# Substitutions in a nanobody against the FAD-binding domain of NADH-cytochrome b5 reductase 1

The target was the FAD-binding FR-type domain of NADH-cytochrome b5 reductase 1 from *Lodderomyces elongisporus*.

Target sequence: DKFQKFPLISKTQVSHNSAIYRFGLPNPTDTLNLPIGQHISIGTIIDGKEVVRSYTPISLGDQQGHFDLLIKTYENGNISRHVAEKQVGDFVEIRGPKGFFTYT

Starting nanobody, numbered sequentially along the chain: QVQLQESGGGLVQAGGSLRLSCAASGTTFPINLMGWYRQAPGKEREFVATIEYGGGTNYADSVKGRFTISRDNAKNTVYLQMNSLKPEDTAVYYCAVLIRNNGFTRYWGQGTQVTVSS

This is the structural model for those sequences.
Amino acid sequence: DKFQKFPLISKTQVSHNSAIYRFGLPNPTDTLNLPIGQHISIGTIIDGKEVVRSYTPISLGDQQGHFDLLIKTYENGNISRHVAEKQVGDFVEIRGPKGFFTYT
Amino acid sequence: QVQLQESGGGLVQAGGSLRLSCAASGTTFPINLMGWYRQAPGKEREFVATIEYGGGTNYADSVKGRFTISRDNAKNTVYLQMNSLKPEDTAVYYCAVLIRNNGFTRYWGQGTQVTVSS
């Protein structure tokens, strides 16, 4: 599927290099349609090239209004550093399997 | 369209307090995230505090324990209570909201000056 923009609505530090990043869904009752065992991917452009890395949300499958990613930031990790540099309120480009979320 | 009206800024002595307000109008959608950002001269705009529709809050480390964010969903208004103010808190404070609009759109206020004198 194509990348969609999701806002970072909360960041909770859990260690010196790990945090829980919460991404908002437009309606408070929205949920992701992400089958068990599937991943979502964060992407960006670095030095003119698309860089992508997959993550499995740590939030429950029936969680409404948001989804959460636990991300450990590595010094040479392109995506983990990209996300760590975001402020609350910024958008991150995320994709999942076809139909994982449709804006309405 | 969506408009944000900030108020409550001003000049205050170090150690003092101010309360900022920001009322959002021009939308019938729930406001997913409301918050405050600030920009000191010569610096980039930085996150201060946000509050989710359901009440969850986030604060920058530099203001945690001194600033309190709250919102009144009936009035679409966000508040920032700023206590124990320091000269380094001097900045233009901007209200921002995230609203559903075929996805998400972030809207900014015009800013209100906060000056903390020593």
């Amino acid at each position: 599927d194509k990348f969609q923009k999701f806002p970072l609505i909360s960041k909770t530090q859990v260690s010196h290099n790990s945090a829980i990043y919460r991404f908002g869904l437009p309606n408070p009752t929205d949920t992701l349609n992400l089958p068990i065992g599937q991943h979502i991917s964060i992407g960006t452009i670095i030095d003119g090239k698309e860089v992508v890395r997959s993550y499995t949300p740590i939030s429950l499958g029936d969680q409404q209004g948001h989804f959460d990613l636990l991300i450990k930031t590595y010094e040479n990790g392109n995506i983990s550093r990209h996300v760590a540099e975001k402020q609350v309120g910024d958008f991150v480009e995320i994709r999942g399997p076809k139909g994982f979320f449709t804006y309405t | 369209q969506v408009q944000l009206q900030e108020s409550g800024g001003g000049l205050v002595q170090a150690g003092g307090s101010l309360r900022l307000s920001c009322a959002a109008s021009g939308t019938t959608f729930p406001i997913n995230l409301m918050g405050w950002y600030r920009q000191a001269p010569g610096k980039e705009r930085e996150f201060v505090a946000t509050i989710e529709y359901g009440g969850g809050t986030n604060y920058a480390d530099s203001v945690k324990g001194r600033f309190t964010i709250s919102r009144d969903n009936a009035k679409n208004t966000v508040y920032l209570q700023m206590n124990s103010l320091k000269p380094e808190d001097t900045a233009v404070y901007y209200c921002a909201v995230l609203i559903r609009n075929n996805g998400f759109t972030r809207y900014w206020g015009q800013g209100t000056q906060v000056t903390v004198s020593s």

All structures and changes in binding described here were computed, and none was measured.

## F104→W and R106→K

The first candidate altered the binder's CDR3, where F104 lay against the target's P7, G24, L25, P26 and F91. Nearby, R106 formed a salt bridge with target D90 and a hydrogen bond to the backbone of G89.

Together, the substitutions were predicted to boost binding, and the candidate became the current lead. W104 exchanged the P26 contact for one with I9 and hydrogen-bonded to the backbone of G24 and L25. K106 kept the G89 bond without the salt bridge, while binder G103 gained a backbone hydrogen bond with target P26. Tryptophan plausibly suited this patch because it combines a broad nonpolar face with a hydrogen-bond donor, although neither substitution was tested alone.

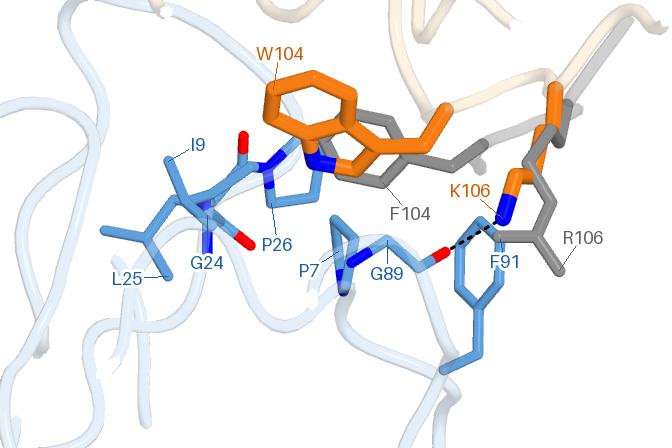
F104→W and R106→K beside target P7, I9, G24, L25, P26, G89 and F91, with old side chains gray, new ones orange and target residues blue. The close-ups each come from a single predicted structure, whose polar contacts are dashed; the text follows the consensus of the predictions, so the two can differ.

## G103→P and K106→N

In the lead's CDR3, G103 and K106 bonded to the target backbone at P26 and G89, respectively.

Replacing them was predicted to diminish binding sharply, and the pair was discarded. No reliable bound arrangement emerged. Proline lacks a backbone NH and constrains a loop, while asparagine is shorter than lysine and uncharged, so either could have been responsible.

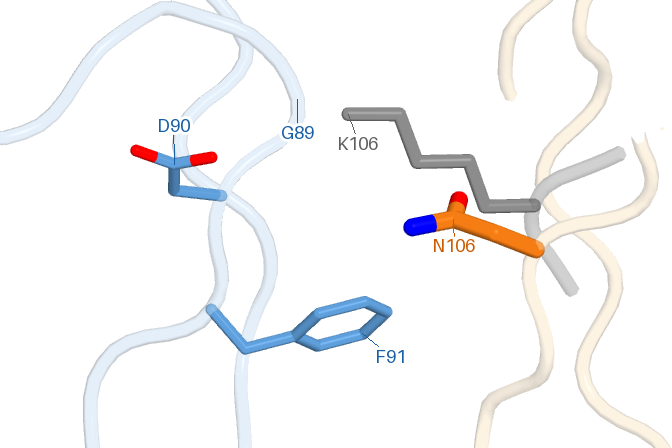
K106→N with target G89, D90 and F91.

## T50→W and N102→G

Binder T50, in CDR2, rested on target V88. In CDR3, N102 only grazed the target's P26, N27 and Y103.

Predicted binding was essentially unchanged, so the lead stood. W50 still rested on V88, and G102 remained at the margin of P26 and N27. Binder E52 gained a hydrogen bond to target S10, but the large new ring found no additional partner.

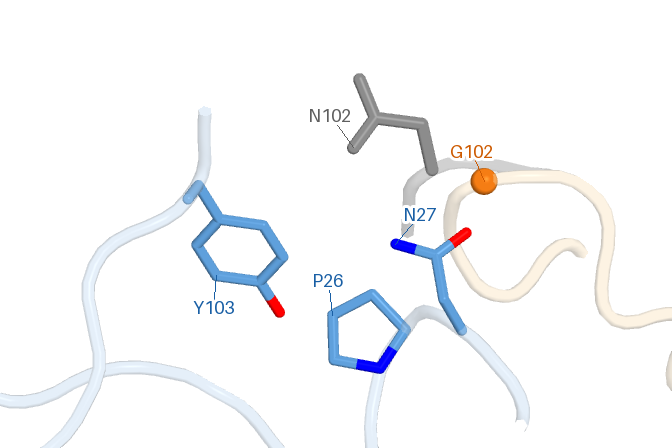
N102→G near target P26, N27 and Y103.

## E52→D and N58→L

Both substitutions fell in CDR2. E52 lay against target I9, while N58 touched S10 and V88 and hydrogen-bonded to the backbone of K11.

This candidate was predicted to diminish binding greatly and was set aside. It could not be placed on the target with confidence. Aspartate may have been too short to reach I9, and a leucine side chain cannot form hydrogen bonds, but their effects could not be separated.

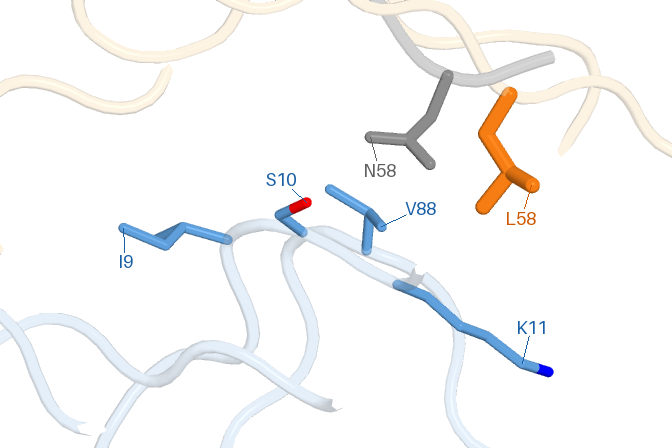
N58→L beside target I9, S10, K11 and V88.

## G103→Y

Binder G103, which met target P26 through a backbone hydrogen bond, was next replaced on its own.

The substitution was predicted to diminish binding and was not kept. The tyrosine made no persistent contact with the target. Binder R100 also lost its bond to target L25 and its contact with N27, though other contacts appeared, including binder W104 against P26. The ring probably disturbed the loop without finding a surface of its own.

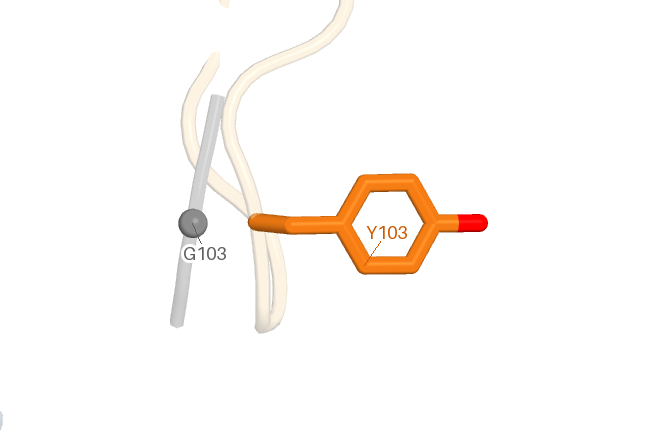
G103→Y with the old binder laid onto the new pose, and no target residue close enough to be drawn.

## N58→Q

This substitution lengthened the CDR2 amide that touched target S10 and V88 and bonded to the K11 backbone.

It made little difference to predicted binding, and the lead retained asparagine. Q58 preserved the S10 contact and the K11 bond but left V88, which suggested that an amide of either length could serve.

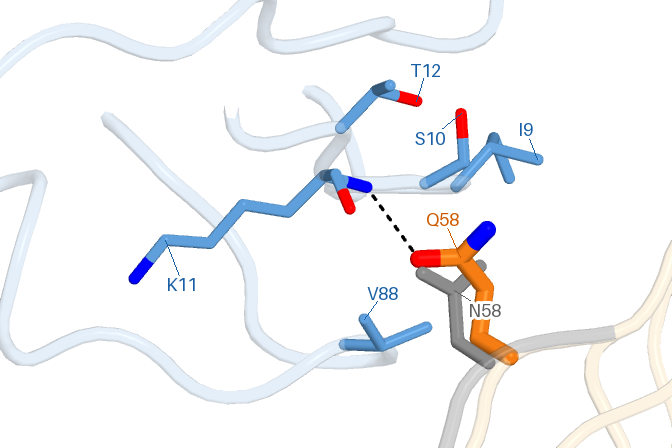
N58→Q with target I9, S10, K11, T12 and V88.

## L33→H and G103→Q

L33, in the binder's CDR1, lightly brushed target I9, V88 and G89. It was changed along with G103, the CDR3 backbone partner of target P26.

The combination was predicted to diminish binding, leaving the lead in place. H33 settled against I9 and V88 and bonded to the I9 backbone, and binder K106 gained a salt bridge with target D90. Q103, however, scarcely reached P26. Losing that backbone bond may have outweighed the gains, although a cost from histidine could not be excluded.

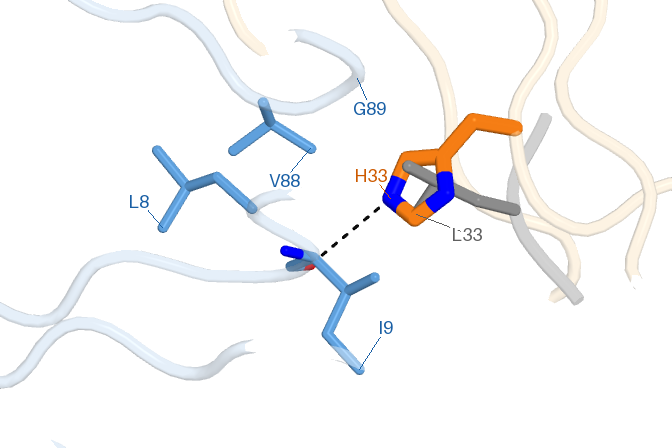
L33→H among target L8, I9, V88 and G89.

## G103→W

Here the largest side chain replaced the CDR3 glycine whose backbone bonded to target P26.

Binding was predicted to stay about level, and glycine was retained. W103 spread over the target's Q4, F6, P26, F101 and Y103 and hydrogen-bonded to the K5 backbone. The P26 bond disappeared, as did the bonds from binder R100 to target L25 and G65. Unlike tyrosine or glutamine, tryptophan seemed to find enough new surface to repay what it displaced.

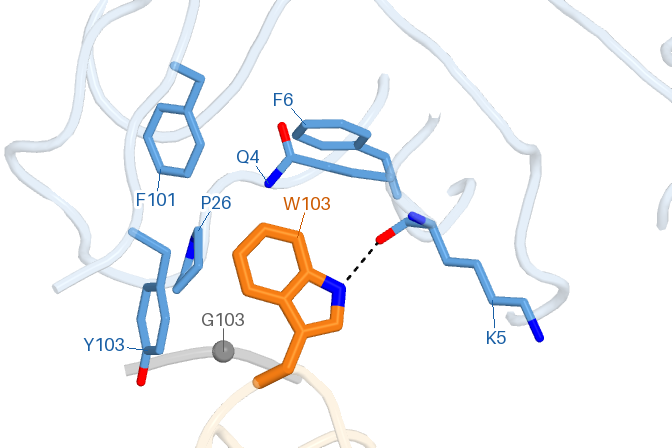
G103→W with target Q4, K5, F6, P26, F101 and Y103.

## L33→K

The CDR1 leucine at the edge of target I9, V88 and G89 was exchanged for a positively charged residue.

This single substitution was predicted to diminish binding severely and was dropped. No dependable complex was obtained. A likely explanation was the cost of confining a charge between nonpolar side chains, even where leucine had made only slight contact.

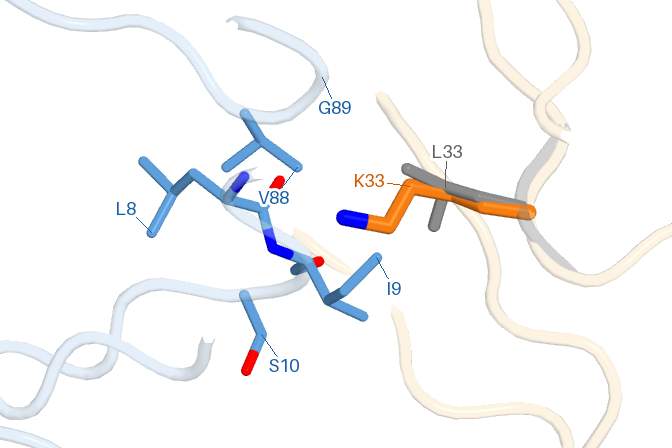
L33→K laid onto the earlier design's pose, near target L8, I9, S10, V88 and G89.

## N102→H

Binder N102, in CDR3, made only glancing contact with the target's P26, N27 and Y103.

Histidine was predicted to boost binding, and this candidate became the current lead. H102 formed a hydrogen bond with target N27. Its ring probably presented a polar atom at a better distance or angle than the asparagine had.

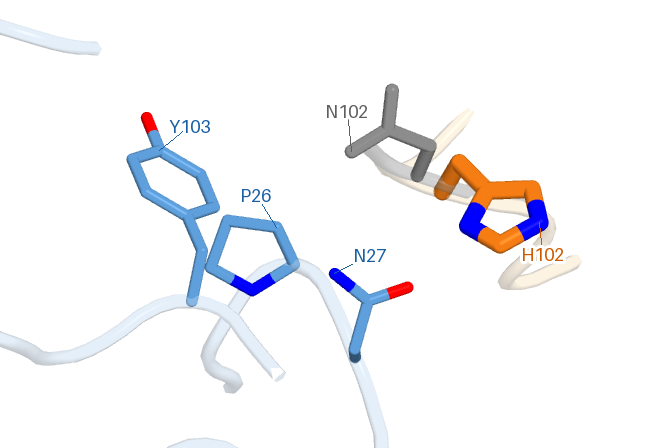
N102→H beside target P26, N27 and Y103.

## N58→Q

Glutamine was tried again at this CDR2 position, now in the lead carrying H102, where N58 touched only target V88.

Once more, predicted binding hardly moved, and N58 stayed. Q58 contacted S10 and V88 and bonded to the backbone of I9 and K11. Binder Y37 and F47 gained bonds to target V88 and Q87, while binder L33 and L98 lost contact with V88 and P7. The richer hydrogen bonding brought no evident advantage.

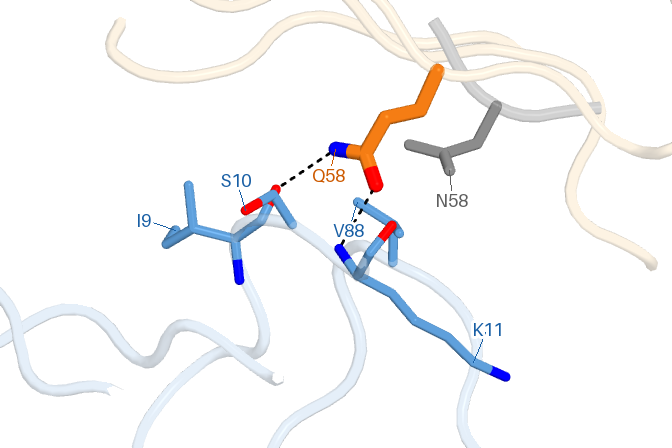
N58→Q with target I9, S10, K11 and V88.

## N58→E and W104→V

Binder N58 lay on target V88. W104, in CDR3, covered the target's P7, I9, G24, L25 and F91 and bonded to the backbone of G24 and L25.

A steep loss of binding was predicted, and neither substitution was carried forward. The candidate had no credible pose. Valine could supply neither the area nor the side-chain donor of tryptophan, a likely cause, but the new charge at position 58 may also have contributed.

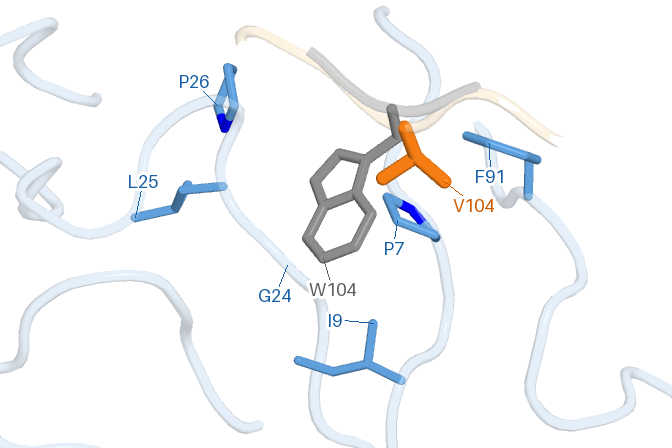
W104→V laid onto the earlier design's pose, beside target P7, I9, G24, L25, P26 and F91.

## N32→D and H102→G

In the current lead, N32 of CDR1 had no lasting contact with the target, while H102 of CDR3 hydrogen-bonded to target N27.

The pair was predicted to boost binding and took over as the current lead. D32 likewise made no steady contact, but G102 bonded through its backbone to both P26 and N27. The framework bonds from Y37 to target V88 and from F47 to Q87 also returned. Glycine's flexibility may have let the loop fit more closely. However, G102 had brought no gain alongside T50→W, so an indirect contribution from D32 remained possible.

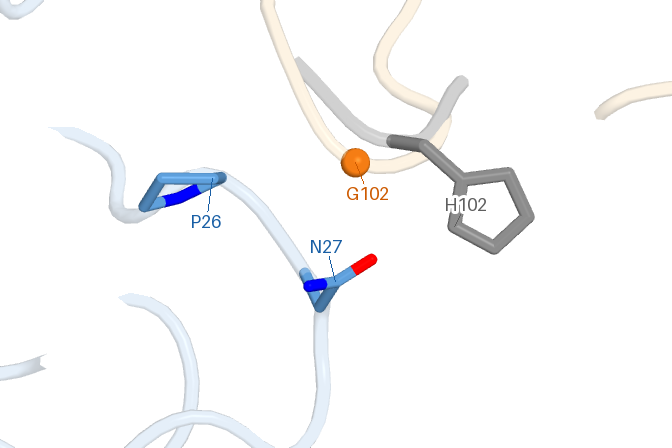
H102→G with target P26 and N27.

## R100→M and G103→W

R100, in the binder's CDR3, ran along target P26, N27 and P28 and hydrogen-bonded to the backbone of L25 and G65. G103 held its backbone bond to P26.

These substitutions were predicted to diminish binding substantially, so the lead was kept. M100 touched only P26. W103 again reached Q4, K5, F6 and P26, but binder G102 lost its bonds to P26 and N27. Since G103→W alone had been neutral, suspicion fell on the loss of arginine's hydrogen-bond donors, although tryptophan may also have fitted the loop less well beside G102.

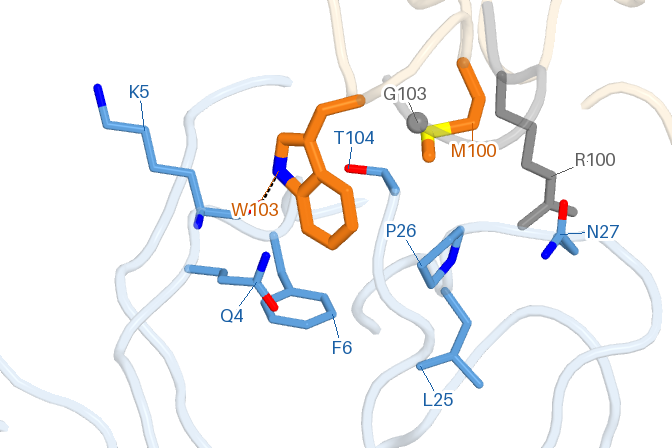
R100→M and G103→W with target Q4, K5, F6, L25, P26, N27 and T104.

## K106→Q

The CDR3 lysine that bonded to the backbone of target G89 was replaced with a neutral amide.

Glutamine was predicted to diminish binding markedly and was not adopted. Q106 was left barely within reach of G89. Both reach and positive charge probably mattered, as the acidic target D90 lay next door, even though the lead showed no salt bridge to it. This reading also fitted the earlier result with asparagine.

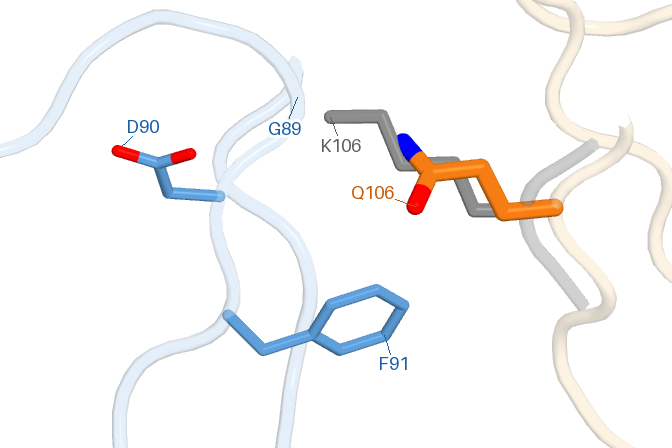
K106→Q near target G89, D90 and F91.

## T50→Y and E52→S

In the binder's CDR2, T50 sat against target V88 and E52 against I9.

The prediction was for greatly diminished binding, and the lead was unchanged. Y50 still met V88, but S52 had no stable partner. Binder F47 lost its Q87 bond and V88 contact, and N58 drew away from S10. Tryptophan had been tolerated at position 50, whereas both candidates that shortened E52 fared badly. That pointed to a need for length at position 52, although neither isolated it.

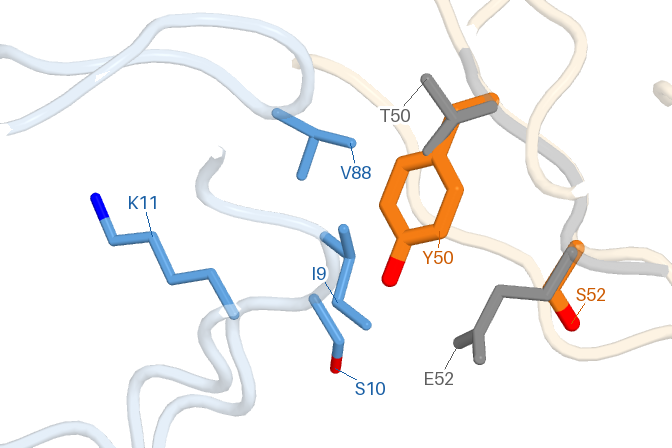
T50→Y and E52→S with target I9, S10, K11 and V88.

## The final design and what the target favored

The best design carried N32→D, N102→G, F104→W and R106→K. It was predicted to bind far better than the starting nanobody, with moderate confidence in the modelled interface.

Final sequence: QVQLQESGGGLVQAGGSLRLSCAASGTTFPIDLMGWYRQAPGKEREFVATIEYGGGTNYADSVKGRFTISRDNAKNTVYLQMNSLKPEDTAVYYCAVLIRNGGWTKYWGQGTQVTVSS

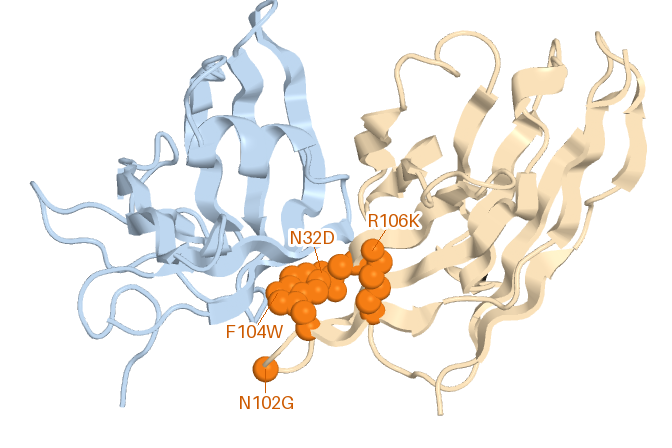
The whole final complex, with the target pale blue, the binder pale orange and the side chains that differ from the start as orange spheres.

The predictions favored a CDR3 that combined nonpolar packing with hydrogen bonds to exposed target backbone. That meant a large aromatic at binder position 104, preferably tryptophan, over target P7, I9, G24, L25 and F91. It also meant arginine at 100, along target L25 to P28, and a long, positively charged side chain at 106, beside G89 and D90. Glycines at 102 and 103 suited the target's P26–N27 loop, although histidine improved on asparagine at 102 and tryptophan broke even at 103 in an earlier lead.

Around target I9 to K11, Q87 and V88, the predictions favored leucine at binder position 33, the full length of E52 and an amide at 58, supported by framework Y37 and F47. Extra bulk at 50 showed no benefit, and the role of D32 remained unexplained. The clearest substitutions to avoid were lysine at 33, tyrosine at 103 and glutamine at 106. On the weaker evidence of paired changes, the predictions also disfavored shortening 52 or 104, removing the amide at 58 or the arginine at 100, and placing proline or glutamine at 103.